# A minibinder for dephospho-CoA kinase

Our target is dephospho-CoA kinase: MARADGQRADRGEQAPPFVGLTGGLGAGKTTALALLRELGAATLSSDEVVHELLEQPEVVAEIAERFGERVLADGRVDRGRLAETVFADPEARRALEQILWPRVGAEVAAWRARAAAQQPPPRALVVEVPLLFEAGMEGAFDATIAVVADDSVRSERLVGRDQRALAERDRRQLPQHEKAARATFTVRNDGTIEQLRAQLSAVLATIAPCKARR

We start from this minibinder: MISRFDAMMIAFVELGELPPDATDEQQEERLKEIYVELYGDDTLEGKEEFVRKFRLMWDHLLGSV

Modelled complex:
């Protein structure tokens, strides 16, 4: 049932669509991005960029130099201790921003450079954006995807996590039905991984070169 | 025209060039300058919207640390 790219992208020089992806806590955004990558998209997860930066040795070293060894555990940044430090002290927050901001920008630029060099070109550039609709960013994208799942499925996936912190973050987000209503496409992650893959494959097939012209 | 997403990534890099003791006001003024450079729009409304959206996104990302 795969759609042949040659029937749609026979000219080969059009820029791939720039696509935003979002979803509520536990909806399966990480899985959706992995599947999109398997289907030929170049993907970026905004939440994971910051987490991955905090694992880099040079970032760990700068954080240790600026904040002291107290924010480290076993030679790695302890995110809880770091969060406590920056919550209590605006100067500490600004210091962390000065370490992280340029590296966030550099990582996105590196991702864009890798995507531009990819052969064959990616079918789409897909960026997971937290608060995509809440921040009014939908206009930055040619299309948007909302990943949704039943409340019971989402709750099961979040078992064992800090429920109070997760509830607070969830309250700051629009309800899933509103995200679905605003998004160009909605995919439902209540079943098998193959069912989700089929939906994402259909979304990519629908994003044709003529839509990229808009 | 540059997408809002790409504009914010450029803003991340250029804000990192400010001194470590830059105030929130200095950061916001730099963001407004970046917005004008990228979009050619010097309206107060456009500049302030760019600052608000940058702060909203960053506050969320920092909160996930």

All structures and binding outcomes here are computational predictions, and none has been measured.

## The binder's tip and the helices behind it

We begin at the binder's C-terminal tip with Val65 to Ile, where valine rests against the target's Leu54 and Leu82. Predicted affinity rises sharply, and we keep the substitution. Isoleucine holds those contacts and reaches target Ala83, so its extra carbon probably fills this hydrophobic patch better.

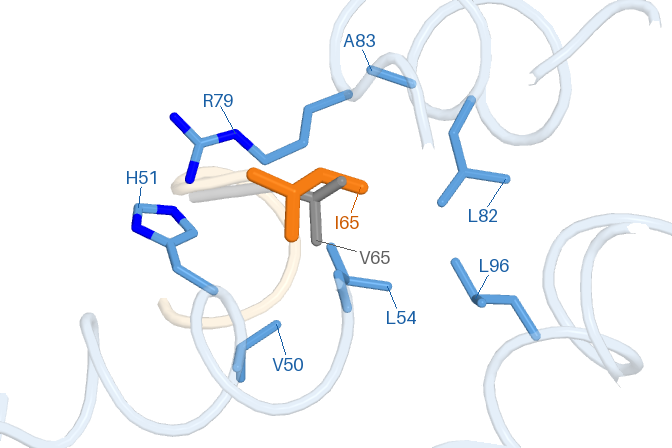
Val65 to Ile, with the old side chain gray, the new one orange, and target residues including Leu54, Leu82 and Ala83 blue. Each close-up shows one of several predicted models, with close polar atoms joined by dashes; only those that persist from model to model count as bonds in the text.

Each mutant is built on, and compared with, the best design so far. Now take Val13 to Leu and Leu15 to Ile in helix 1, with Gly63 to Glu in helix 3. On the target, Val13 touches Gly105, Leu15 meets Trp101 and has a backbone hydrogen bond to Gln98, and Gly63 grazes Arg169. This mutant is predicted to weaken binding greatly. Leu13 adds target Ala106 and Glu63 pairs with target Arg172, but the Gln98 bond disappears. Helix 1 may fit less well, though we cannot separate the substitutions.

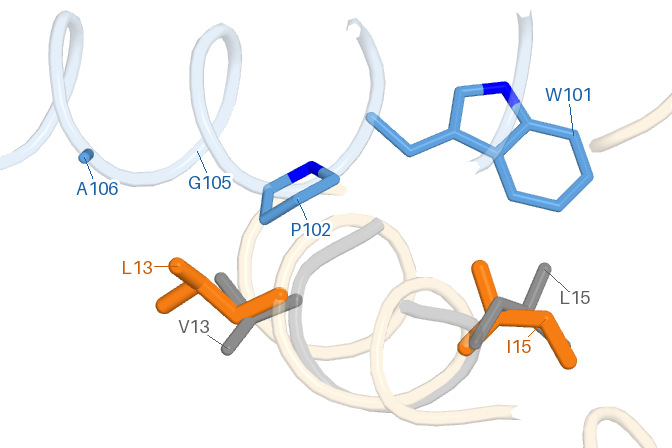
Val13 to Leu and Leu15 to Ile, beside target Trp101, Gly105 and Ala106.

Next come Pro19 to Ser, in a loop brushing target Gln98, and His60 to Ser, in helix 3 against target Pro130 and Leu131. Predicted affinity falls steeply. Ser60 gains a backbone hydrogen bond to target Arg169 but loses Pro130. Losing histidine's bulk, proline's rigidity, or both could be the cost.

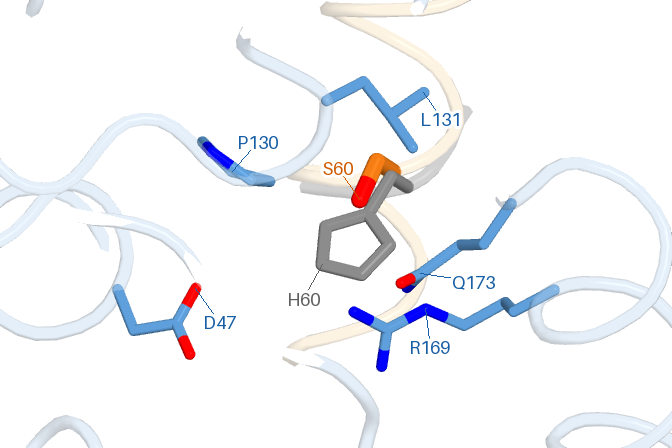
His60 to Ser, near target Pro130, Leu131 and Arg169.

Consider Asp24 to Ser in helix 2, with Lys53 to Ile and Ser64 to Leu in helix 3. On the target, Asp24 forms salt bridges with Arg93 and Arg94, Lys53 touches Ala135, and Ser64 meets Asp47 and has a backbone hydrogen bond to His51. The combination is predicted to weaken binding. Leu64 adds target Ser46 and Val50, but the salt bridges and His51 bond vanish, which plausibly outweighs that gain.

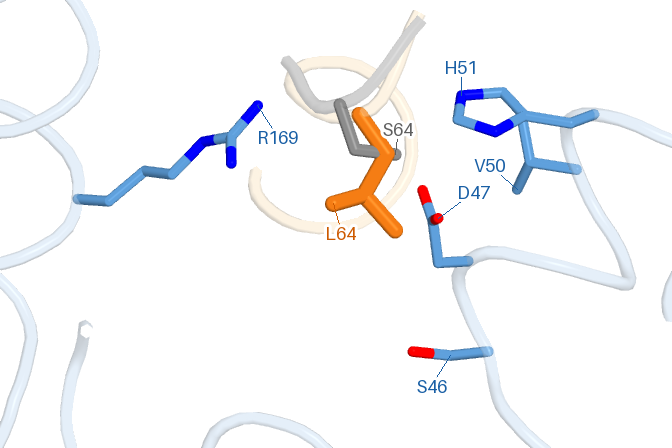
Ser64 to Leu, beside target Ser46, Asp47, Val50 and His51.

## Around the target's Trp101 and Leu131

In helix 1, we try Phe12 to Leu and Gly16 to Ala. Phe12 lies against target Trp101 and Val104, while Gly16 skims target Gln98 and Pro102. Predicted affinity falls. Leucine keeps the same partners and alanine settles against Pro102, so the contacts offer no clear explanation.

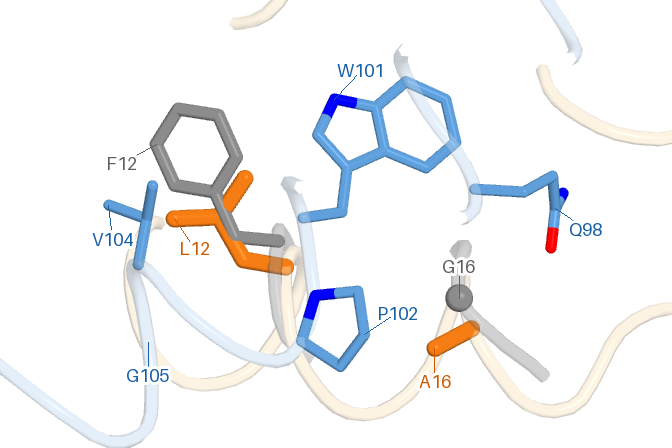
Phe12 to Leu and Gly16 to Ala, by target Trp101, Pro102 and Val104.

What about Phe12 to Tyr, with Pro19 to Arg and Ala22 to Val in the loop? On the target, Phe12 meets Trp101 and Val104, Pro19 brushes Gln98, and Ala22's backbone bonds to Arg94. The mutant is predicted to weaken binding. Those contacts survive, and binder Arg55 gains a salt bridge with target Glu97. Perhaps tyrosine's hydroxyl suits this nonpolar spot poorly, but the loop could also be responsible.

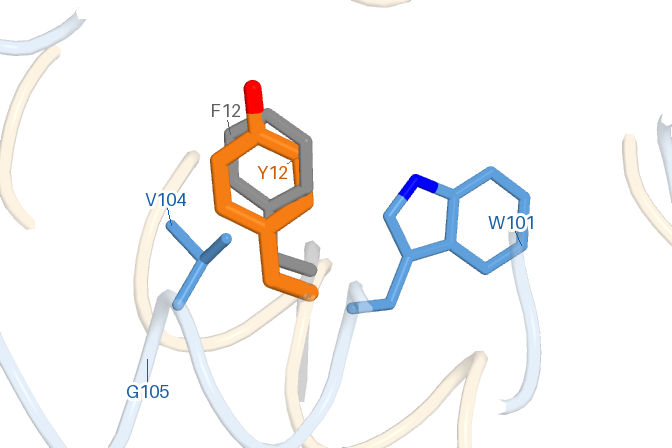
Phe12 to Tyr, against target Trp101 and Val104.

Now we pair Thr23 to Ser, in the loop grazing target Arg94, with His60 to Tyr, against target Pro130 and Leu131. Predicted affinity hardly moves, and we keep neither. Tyrosine retains histidine's partners, reaches target Arg169 and hydrogen-bonds to target Gln173. One ring may simply stand in for another.

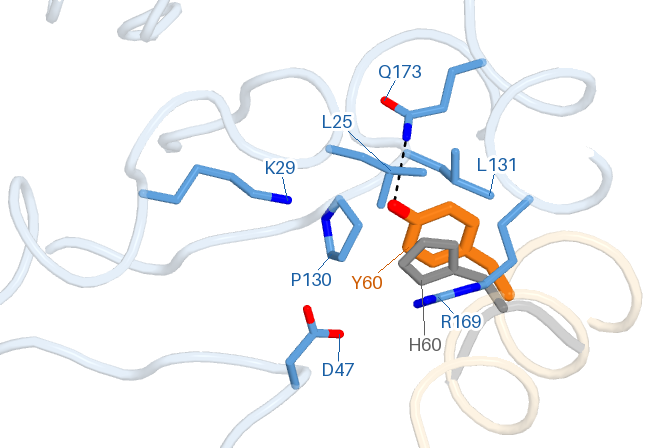
His60 to Tyr, among target Pro130, Leu131, Arg169 and Gln173.

Our next mutant combines Phe12 to Asn, Lys53 to Glu and Leu56 to Met. On the target, Phe12 touches Trp101 and Val104, Lys53 touches Ala135, and Leu56 meets Leu131 and Glu134. Here predicted affinity falls. Met56 adds Ala135, but Asn12 loses Val104, and binder Gln27 and Trp58 lose their hydrogen bonds to target Glu97. A small polar residue probably covers the Trp101 patch poorly.

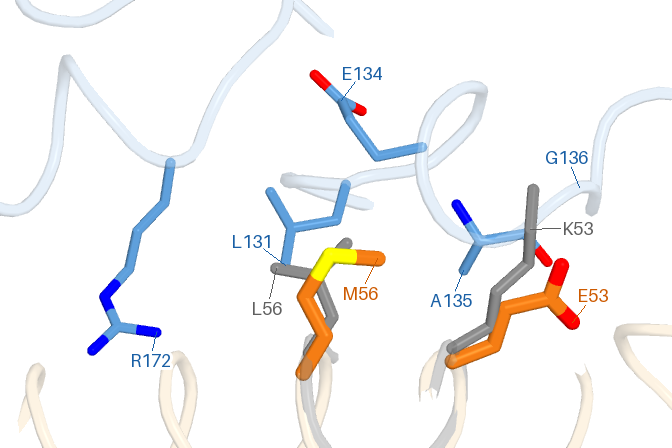
Leu56 to Met and Lys53 to Glu, near target Leu131, Glu134 and Ala135.

## The target helix carrying Arg94, Glu97 and Trp101

Take Gln27 to Arg in helix 2 and Met57 to Tyr in helix 3. Gln27 hydrogen-bonds to target Glu97 and touches Trp101, while Met57 contacts target Met137. Together they are predicted to strengthen binding, and both join Ile65 in the best design so far. Arg27 forms a salt bridge with Glu97 and hydrogen-bonds to target Gln98 and the Arg94 backbone. Tyr57 keeps Met137, adds target Pro130 and hydrogen-bonds to target Ser46. Either set of polar contacts could explain the gain.

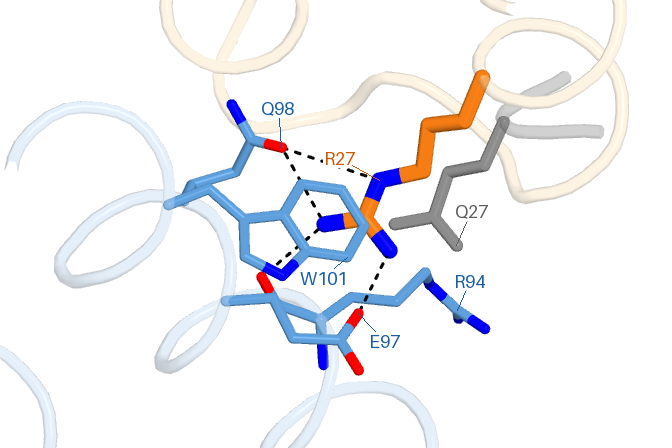
Gln27 to Arg, facing target Arg94, Glu97, Gln98 and Trp101.

From there we try Arg27 to His, amid those same partners, with Pro20 to Ala, in the loop skimming target Gln98. Predicted binding is essentially unchanged, so Arg27 and Pro20 stay. Histidine keeps target Arg94, Gln98 and Trp101 without the salt bridge, which suggests that the bridge is dispensable.

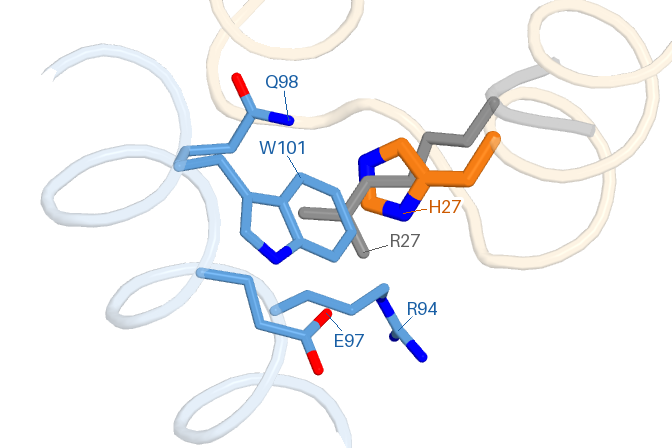
Arg27 to His, facing target Arg94, Glu97, Gln98 and Trp101.

Now Phe12 to His comes alone, changing the ring against target Trp101 and Val104. Predicted affinity falls. Histidine touches the same residues, so I infer that this patch prefers phenylalanine's larger, nonpolar ring.

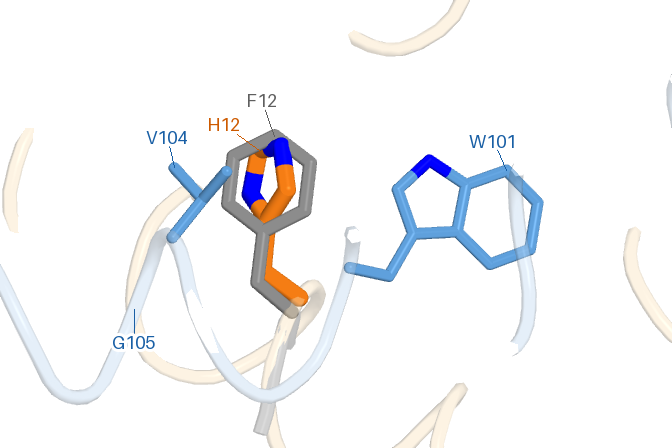
Phe12 to His, against target Trp101 and Val104.

## The end of helix 3 and the interface rim

Ser64 to Gly removes the side chain where the binder's backbone bonds to target His51. Predicted affinity holds about level, and we retain serine. Glycine makes the same bond, so the side chain seems to matter little here.

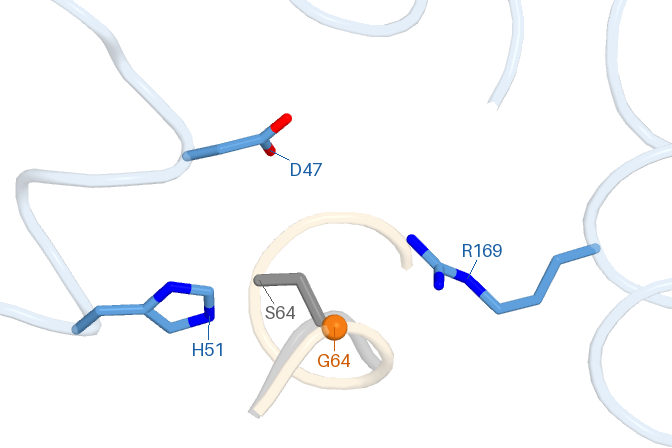
Ser64 to Gly, near target Asp47 and His51.

Next, each helix gets a substitution: Met8 to Phe, Leu31 to Met and His60 to Asp. Met8 touches target Met137, Leu31 has no lasting partner, and His60 meets target Pro130 and Leu131. Predicted affinity rises, and all three carry forward. Phe8 keeps Met137, Met31 grazes target Trp101, and Asp60 forms a salt bridge with target Arg169, despite sitting near the like-charged target Asp47. That bridge is a plausible reason, although no mutant isolates it.

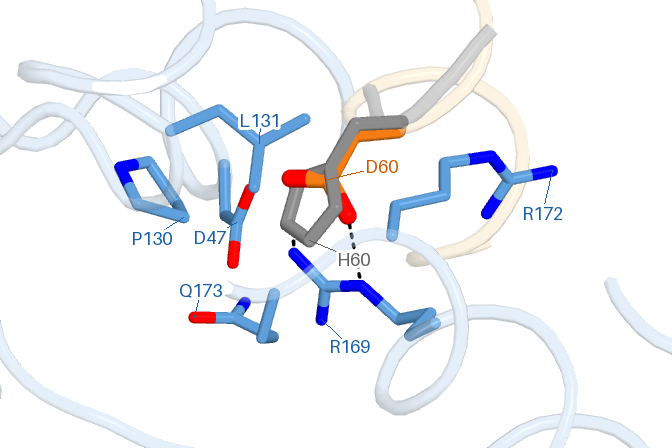
His60 to Asp, among target Asp47, Leu131 and Arg169.

Consider Phe12 to Ile, Asp60 to Arg and Ile65 to Leu. On the target, Phe12 covers Trp101 and Val104, Asp60 pairs with Arg169, and Ile65 now contacts Leu54, Arg79, Leu82 and Ala83. This mutant is predicted to weaken binding substantially. Ile12 loses Val104, and Leu65 loses Leu54 and Arg79. Arg60 pairs with target Asp47 but approaches the target's positive Lys29 and Arg169. Poorer packing and repulsion may both contribute.

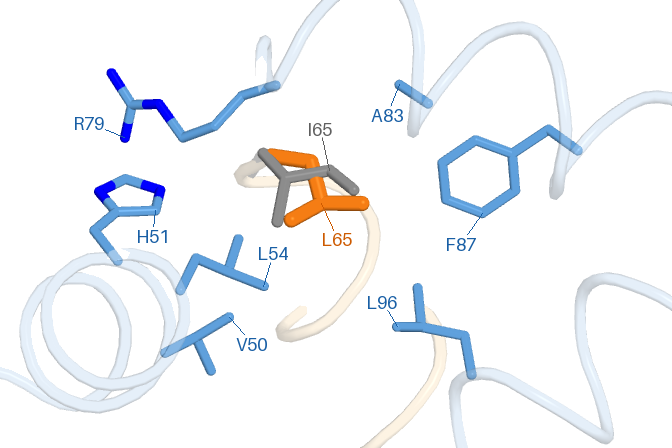
Ile65 to Leu, near target Leu54, Arg79 and Ala83.

At those same hydrophobic patches, we try Phe12 to Val and Ile65 to Val. We see a large fall in predicted affinity. Val12 loses target Val104, Val65 touches only target Leu82 and Leu96, and binder Arg27 loses its salt bridge. Both valines are probably too small, consistent with our opening result at position 65.

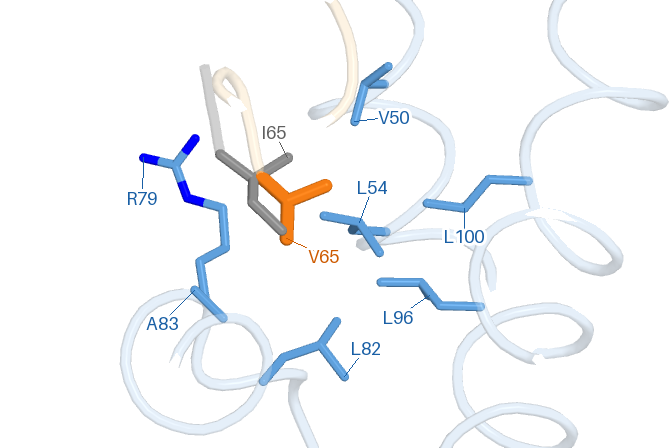
Ile65 to Val, among target Leu54, Leu82, Ala83 and Leu96.

Ser3 to Trp changes the binder's N-terminal loop, where serine touches target Ala140. The substitution is predicted to weaken binding. Tryptophan keeps Ala140 and hydrogen-bonds to the backbone of target Gly139, while binder Leu15 loses its backbone bond to target Gln98. The local contacts do not explain the decline, though the bulk might shift helix 1.

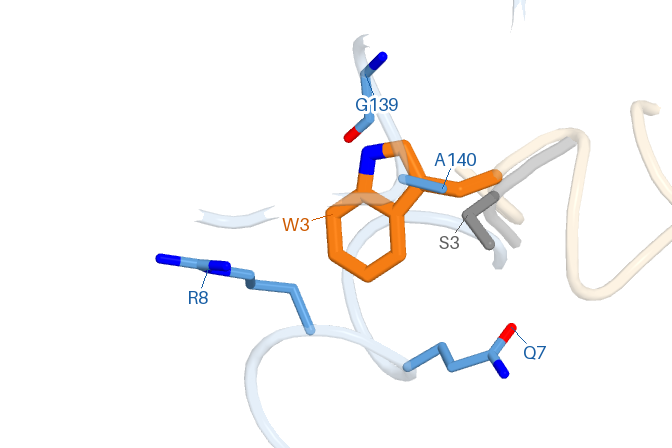
Ser3 to Trp, beside target Gly139 and Ala140.

## The whole interface

The best design overall carries Met8 to Phe, Gln27 to Arg, Leu31 to Met, Met57 to Tyr, His60 to Asp and Val65 to Ile. Its interface is confidently modelled, and its predicted binding is far stronger than at the start.

Here is its sequence: MISRFDAFMIAFVELGELPPDATDEQREERMKEIYVELYGDDTLEGKEEFVRKFRLYWDDLLGSI

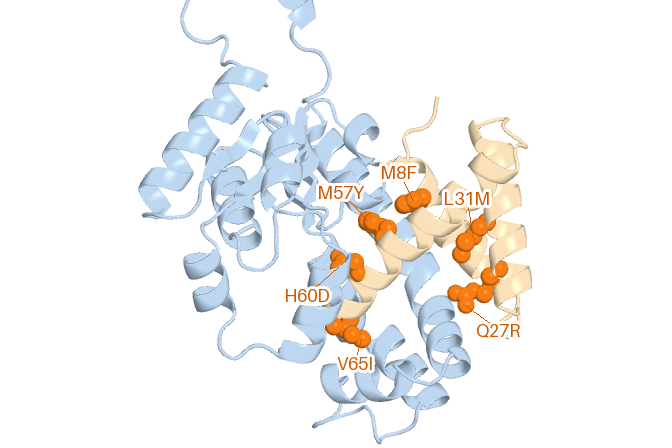
The final complex, with the target pale blue, the binder pale orange and the substituted side chains as orange spheres.

So what does this target want? The predictions most clearly favor isoleucine at binder position 65, against target Leu54, Leu82 and Ala83, and phenylalanine at 12, against target Trp101 and Val104. Binder Phe5 and Trp58 also provide broad hydrophobic contact, though neither is varied here.

With less certainty, because the substitutions come in groups, they favor aspartate at 24 and 60 facing target arginines, arginine or histidine at 27, and tyrosine at 57 reaching target Ser46. They also favor preserving the backbone bonds from binder positions 15 and 64. They argue against smaller or more polar residues at 12, valine at 65 and tryptophan at 3, and probably against leucine at 65 and serine or arginine at 60.